# A minibinder against a Bacillaceae arsenate reductase

The target was a thioredoxin-coupled arsenate reductase from Bacillaceae, and the starting design was a helical minibinder of 65 residues.

Target sequence: MTNNLLYFLSPHHNRSVIAEAWAEKSKLANWSFISSSWDGVMRDPLSIKAMQEVNIDLTTKPTQQLNNVLLEKASCIIAIYDFQNDPVPPLPSRFKNKLVQWNIPAPLKTSIDDIEKWAKYQEVCDTIAVNVKDLEGTLNFTY

Starting binder: SLHEIVASLFERPFSEINEAFLRAQGYEINSVEDLRRLIRSFSEEEVLEFMQSYRKFLAESFERR

The site ran along the target helix from Ile115 to Asp134, where acidic Glu116, Glu123 and Asp126 lay among nonpolar Ala119, Ala129 and Val130. Target Ala50, Glu53 and Val54 formed one flank, while Trp22, Lys25 and Ser26 lay near the far end.

All structures and binding effects described here were computed, not measured. Each variant was compared with the parent sequence, meaning the best design up to that point. Changes always refer to binder residues.

## Helices 1 and 4 on the acidic face

The variant combining Ile5Arg, Ala59Tyr and Arg65Gln ranked far lower, and no reliable complex emerged. Binder Ile5 had packed against target Glu116, Ala119 and Glu123, and binder Ala59 against target Val54, while position 65 hardly reached the target. Either enlarged side chain may have crowded its site.

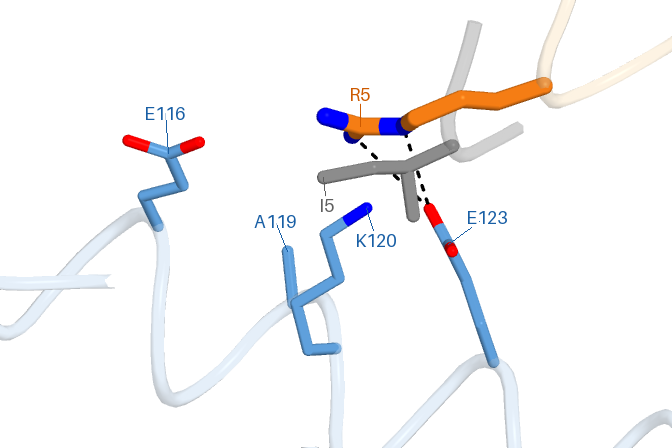
Ile5Arg near target Glu116, Ala119 and Glu123, with the old side chain gray, the new one orange and target residues blue. Throughout, dashed lines are the polar contacts of just the one model drawn; the text goes by what most predictions agree on, which may be fewer bonds.

With Arg55Ala and Leu58Ile, predicted binding was weaker. In helix 4, Arg55 had formed salt bridges with target Glu53 and Asp126 and a hydrogen bond to the target's Ala50 backbone. Alanine could do neither. Binder Ile58 still packed on target Asp126 and Val130, making the missing arginine the likelier cause.

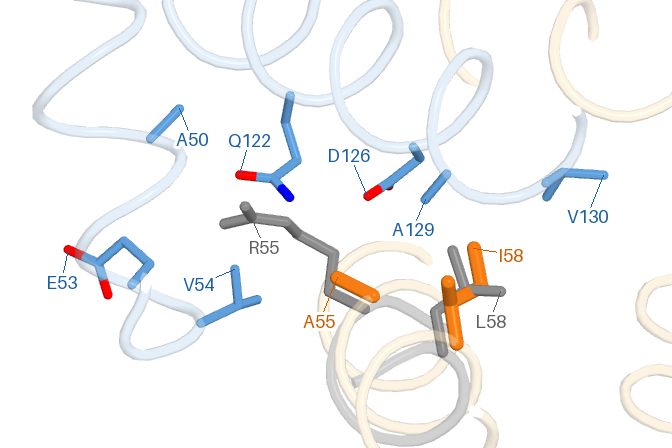
Arg55Ala and Leu58Ile beside target Ala50, Glu53, Asp126 and Val130.

Leu9Tyr, Arg12Gln and Leu58Glu gave a much poorer predicted binder, with no dependable placement. Both leucines had rested on target Asp126, and binder Arg12 had paired with target Asp134. Glutamate at 58 plausibly met charge repulsion, although the changes were not separated.

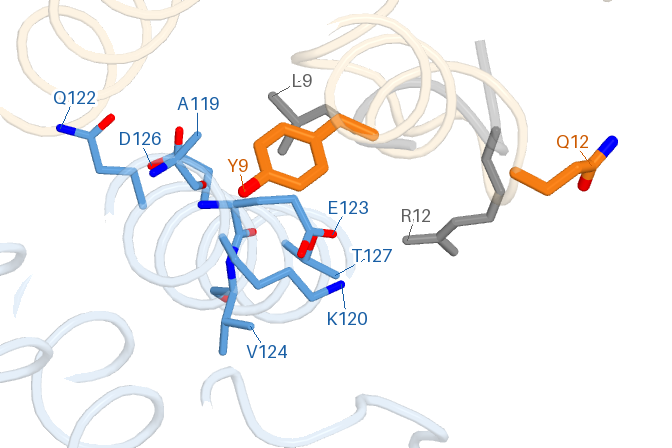
Leu9Tyr and Arg12Gln near target Glu123 and Asp126, with the variant laid onto the earlier pose.

## Around target Val130 and Asp126

Asn18Gln ranked higher and became the parent sequence. In helix 2, asparagine had only grazed target Val130, whereas glutamine, one methylene longer, packed against it. Binder Ile17 also gained contact with target Lys133. The added packing apparently outweighed losses that included binder Ser8's hydrogen bond to target Glu123 and binder Arg12's salt bridge.

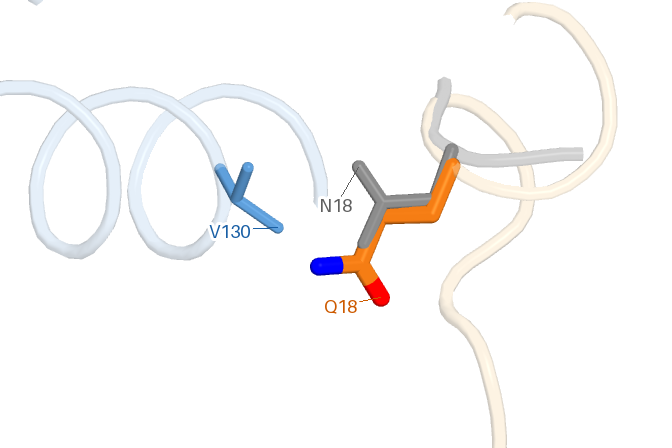
Asn18Gln beside target Val130.

The modelled interaction became much weaker with Arg55Leu and Leu58Ala, and the binder's position was uncertain. Leucine at 55 could not reproduce arginine's bonds to target Ala50 and Asp126, while alanine at 58 offered less surface to cover target Val130. Either loss could have mattered.

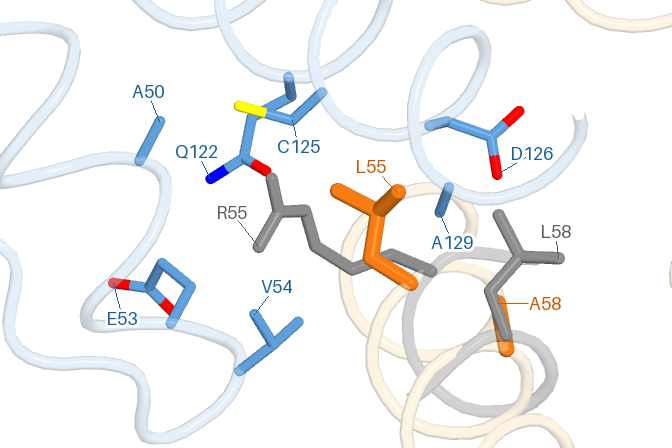
Arg55Leu and Leu58Ala near target Ala50, Glu53 and Asp126.

A variant carrying Gln18Asn, Val32Pro and Tyr54Phe was predicted to bind more weakly. Binder position 54 shifted its packing from target Asp126 to Val130, and position 32, in helix 3, stayed outside the interface. Asparagine at 18 again fell short of packing on target Val130, consistent with the earlier single change.

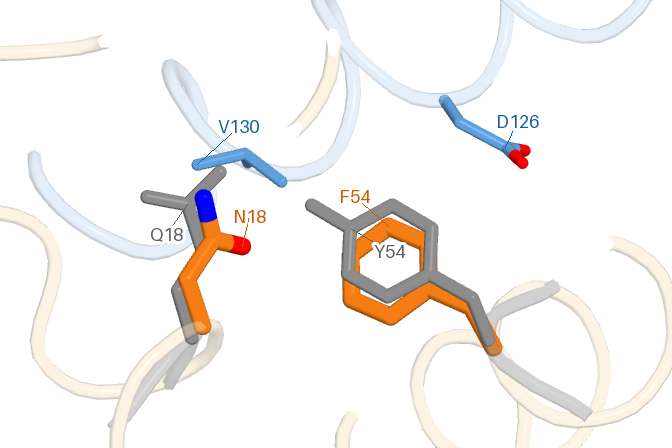
Tyr54Phe and Gln18Asn beside target Asp126 and Val130.

## The N-terminal helix

Leu2Glu with Ser15Asp ranked much lower and yielded no trustworthy pose. Binder Leu2 had packed on target Ile115, with its backbone bonded to target Glu116, and binder Ser15 had lain near target Asp134. Both changes put negative charge near target acids, a plausible source of repulsion.

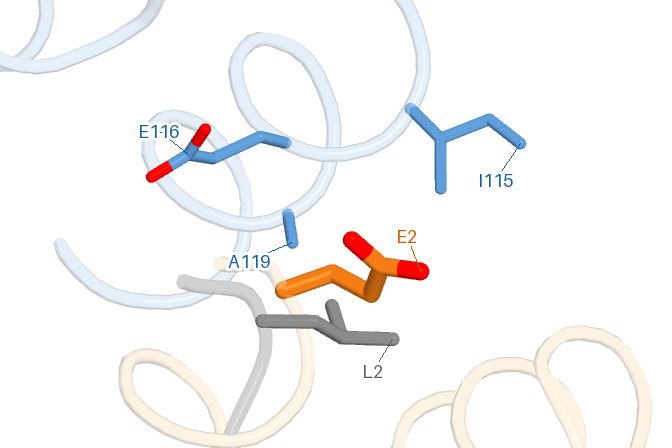
Leu2Glu beside target Ile115, Glu116 and Ala119.

Predicted binding was far weaker for Ser1Arg, Leu2Asn and Arg55Ser. Binder Arg1 gained a salt bridge to target Glu116, but Asn2 lost leucine's packing and backbone bond. Binder Ser55 offered just a hydrogen bond to target Asp126. The new charge pair seemingly could not repay the losses at two other positions.

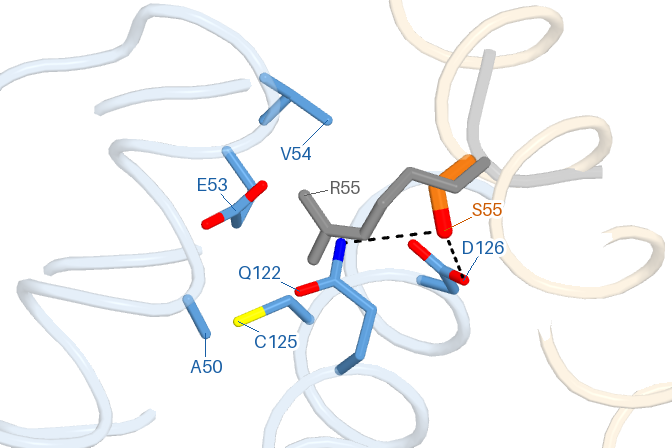
Arg55Ser near target Ala50, Glu53, Gln122 and Asp126.

Together, Ala7Glu, Ser8Arg and Leu9Phe made a much poorer predicted binder. Neither Glu7 nor Arg8 engaged the target steadily. Binder Phe9 reached beyond target Glu123 to Asp126 and Thr127, but binder Ile5 and Met51 both lost packing on target Glu123. The larger ring may have unsettled its neighbours.

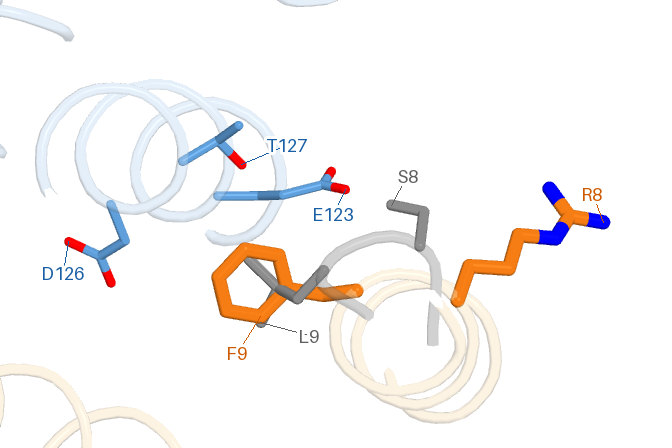
Leu9Phe and Ser8Arg near target Glu123, Asp126 and Thr127.

## The C-terminal region and helix 2

Ser61His with Arg64Glu was predicted to bind more tightly, and both changes were carried forward. Position 61 gave up its backbone hydrogen bond to target Lys133, but binder Phe62 and Glu64 each gained one. Binder Ser8 also recovered its bond to target Glu123. An acidic tail may suit this lysine-rich region, although the new tail bonds used backbone atoms and neither change was isolated.

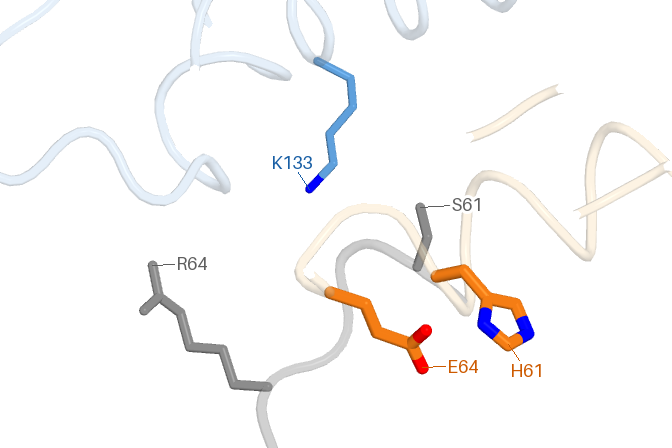
Arg64Glu and Ser61His beside target Lys133, with the old binder laid onto the new pose.

The combination of Ile17Val, Leu48Tyr and Arg65Asn ranked far lower. Binder Asn65 gained packing and a backbone bond at target Lys27, while Tyr48 only brushed the target. Binder Val17 kept target Val130 but lost Lys133, and binder Gln18 no longer packed on target Val130.

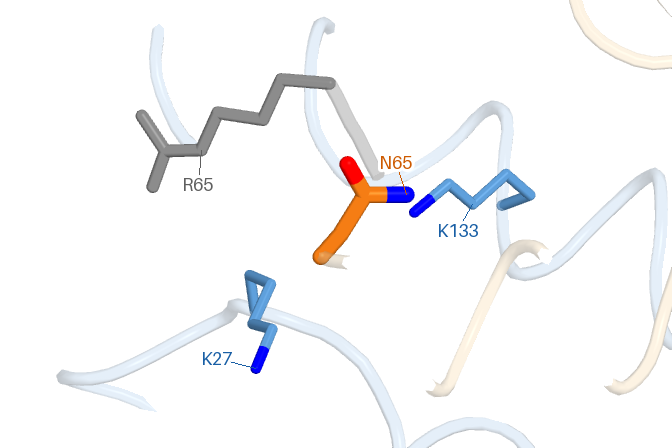
Arg65Asn near target Lys27 and Lys133, with the old binder laid onto the new pose.

Ile17Val alone made the modelled interaction much weaker, so it could have accounted for the preceding result. With one carbon fewer, the side chain again lost target Lys133. Binder Phe62 and Glu64 lost their backbone bonds to that lysine too, suggesting that isoleucine helped position it for the tail.

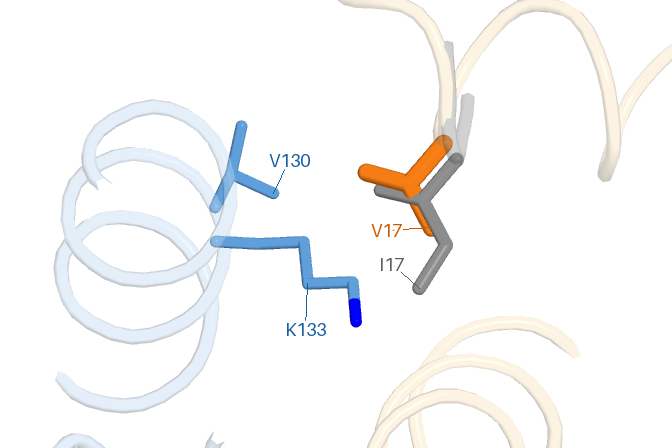
Ile17Val beside target Val130 and Lys133.

For Leu58Gln, predicted binding was far weaker, with no convincing complex. Leucine in helix 4 had packed against target Asp126. A similarly sized polar side chain did not substitute, suggesting that this position needed hydrophobic bulk even beside an acid.

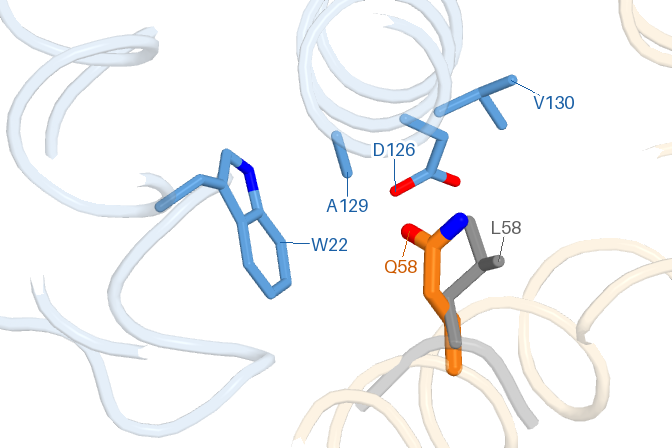
Leu58Gln among target Trp22, Asp126, Ala129 and Val130.

## The central interface and its edges

Leu2Phe with Arg55Lys was predicted to bind far more weakly, and its placement was unresolved. Lysine kept the charge but lacked the branched guanidinium with which binder Arg55 had linked target Ala50, Glu53 and Asp126. Phenylalanine might also have fitted poorly against target Ile115, so the cause remained open.

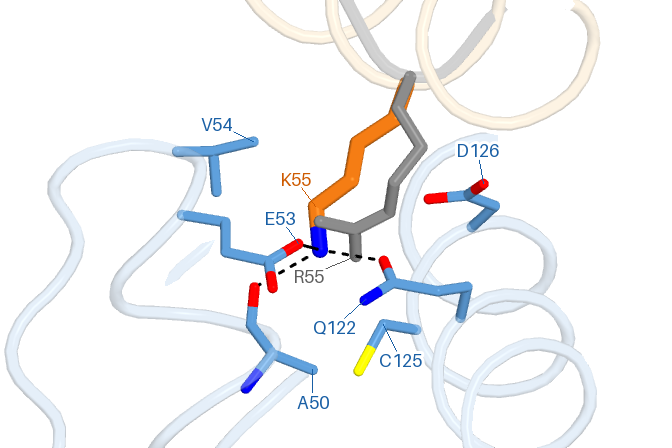
Arg55Lys near target Ala50, Glu53 and Asp126.

Glu16Pro, Met51Leu and Ser53Asp produced a better predicted binder, which became the parent sequence. Binder Leu51 kept methionine's packing on target Ala119 and Gln122 but not Glu123, and binder Leu9 regained target Asp126. Binder Pro16 only skimmed target Asp134, and binder Asp53 made no lasting contact. Proline may have stiffened the start of helix 2, but the contacts did not clearly explain the gain.

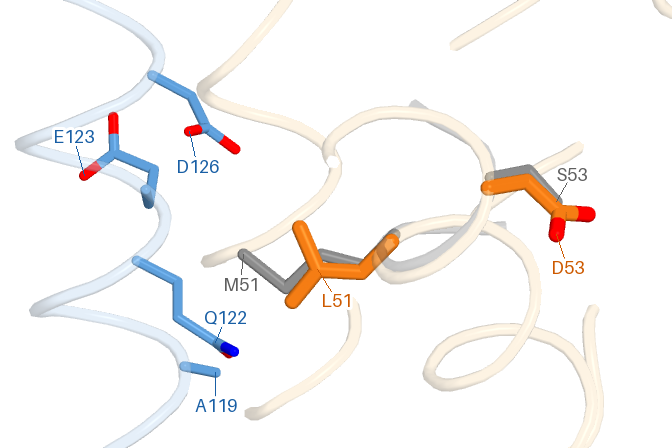
Met51Leu and Ser53Asp near target Ala119, Gln122 and Glu123.

With Ile5His and Pro16Lys, the design ranked much lower. Binder His5 hydrogen-bonded to target Glu116 but lost isoleucine's packing on target Ala119 and Glu123. Binder Lys16 found no steady partner, and binder Ile17 slipped off target Val130. Poorer nonpolar packing, loss of the proline, or both could have been responsible.

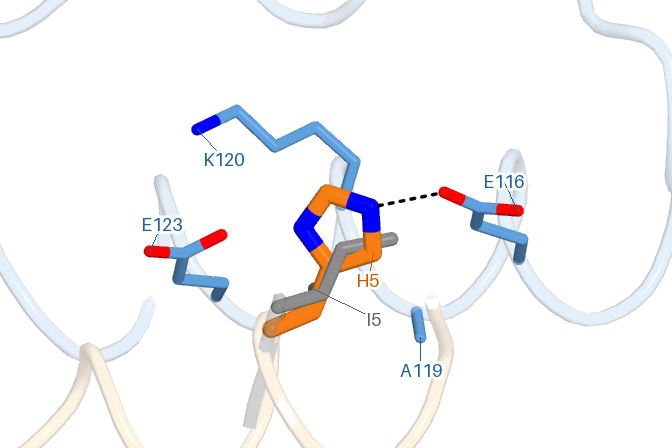
Ile5His among target Glu116, Ala119, Lys120 and Glu123.

The modelled interaction was far weaker with Leu9His. Histidine preserved packing on target Glu123 and Asp126 and added a hydrogen bond to the latter. However, binder Ile5, Ile17 and Leu51 lost packing on target Glu123, Val130 and Ala119, respectively. The local bond apparently came at the expense of the wider fit.

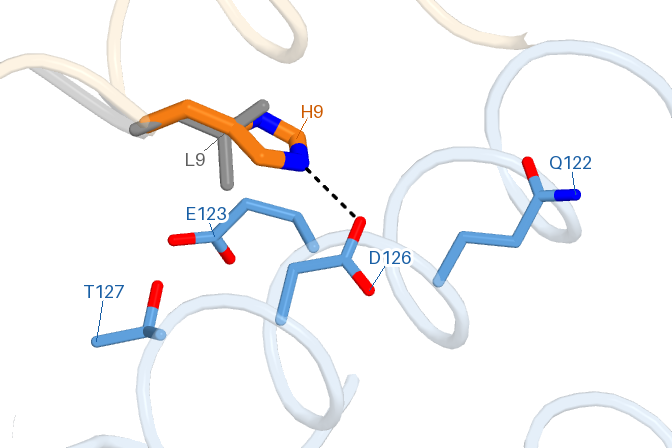
Leu9His beside target Glu123 and Asp126.

Phe62Trp was a poorer predicted binder. In the C-terminal loop, phenylalanine had nestled among target Trp22, Lys25, Ser26, Ala129, Val132 and Lys133. Tryptophan added hydrogen bonds to target Ser26 and the Trp22 backbone but lost packing on Ser26 and Val132. Binder Glu63 also lost its salt bridge to target Lys25, suggesting that the larger ring displaced the tail.

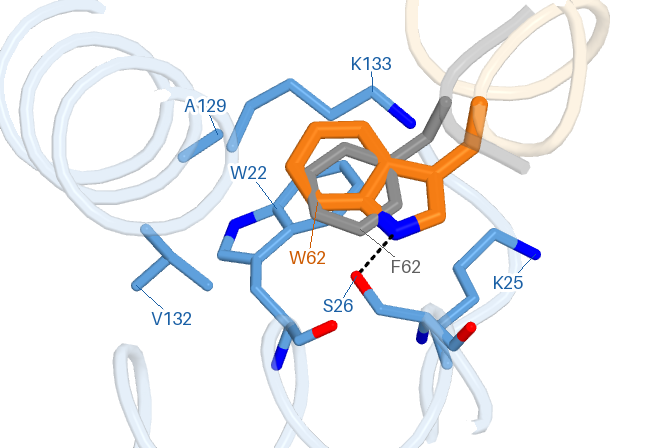
Phe62Trp among target Trp22, Lys25, Ser26, Val132 and Lys133.

## The interface as a whole

The best design carried Glu16Pro, Asn18Gln, Met51Leu, Ser53Asp, Ser61His and Arg64Glu. It ranked far higher than the start and had a confidently modelled interface.

Final binder: SLHEIVASLFERPFSPIQEAFLRAQGYEINSVEDLRRLIRSFSEEEVLEFLQDYRKFLAEHFEER

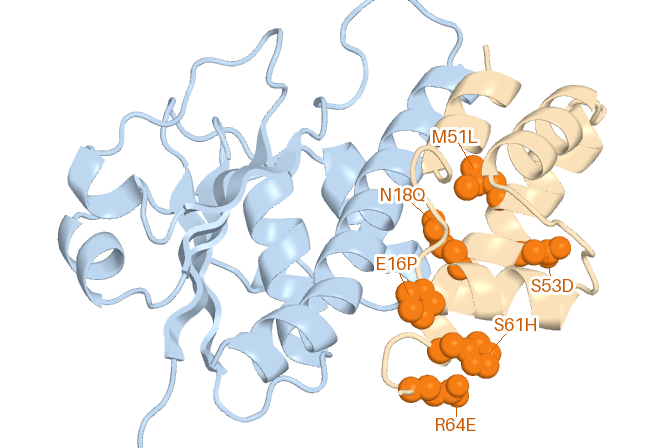
The whole final complex, with the target pale blue, the binder pale orange and side chains that differ from the start shown as orange spheres.

The predictions favored aliphatic side chains along the target helix, despite its acidity: binder Leu2 against target Ile115, Ile5 and Leu51 against target Ala119, and Leu9 and Leu58 against target Asp126. Binder Ile17 and Gln18 were preferred to their shorter relatives around target Val130 and Lys133, and phenylalanine was preferred to tryptophan at 62. Single changes supported the choices at 9, 17, 18, 58 and 62.

The favored polar contacts were binder Arg55 linking target Ala50, Glu53 and Asp126, and a tail bonded to target Lys25 and Lys133. Every variant replacing Arg55 ranked lower, although each carried other changes. Overall, the predictions argued against shortening well-fitted side chains, putting polar groups or larger rings at the packing positions, and trading that packing for an extra hydrogen bond.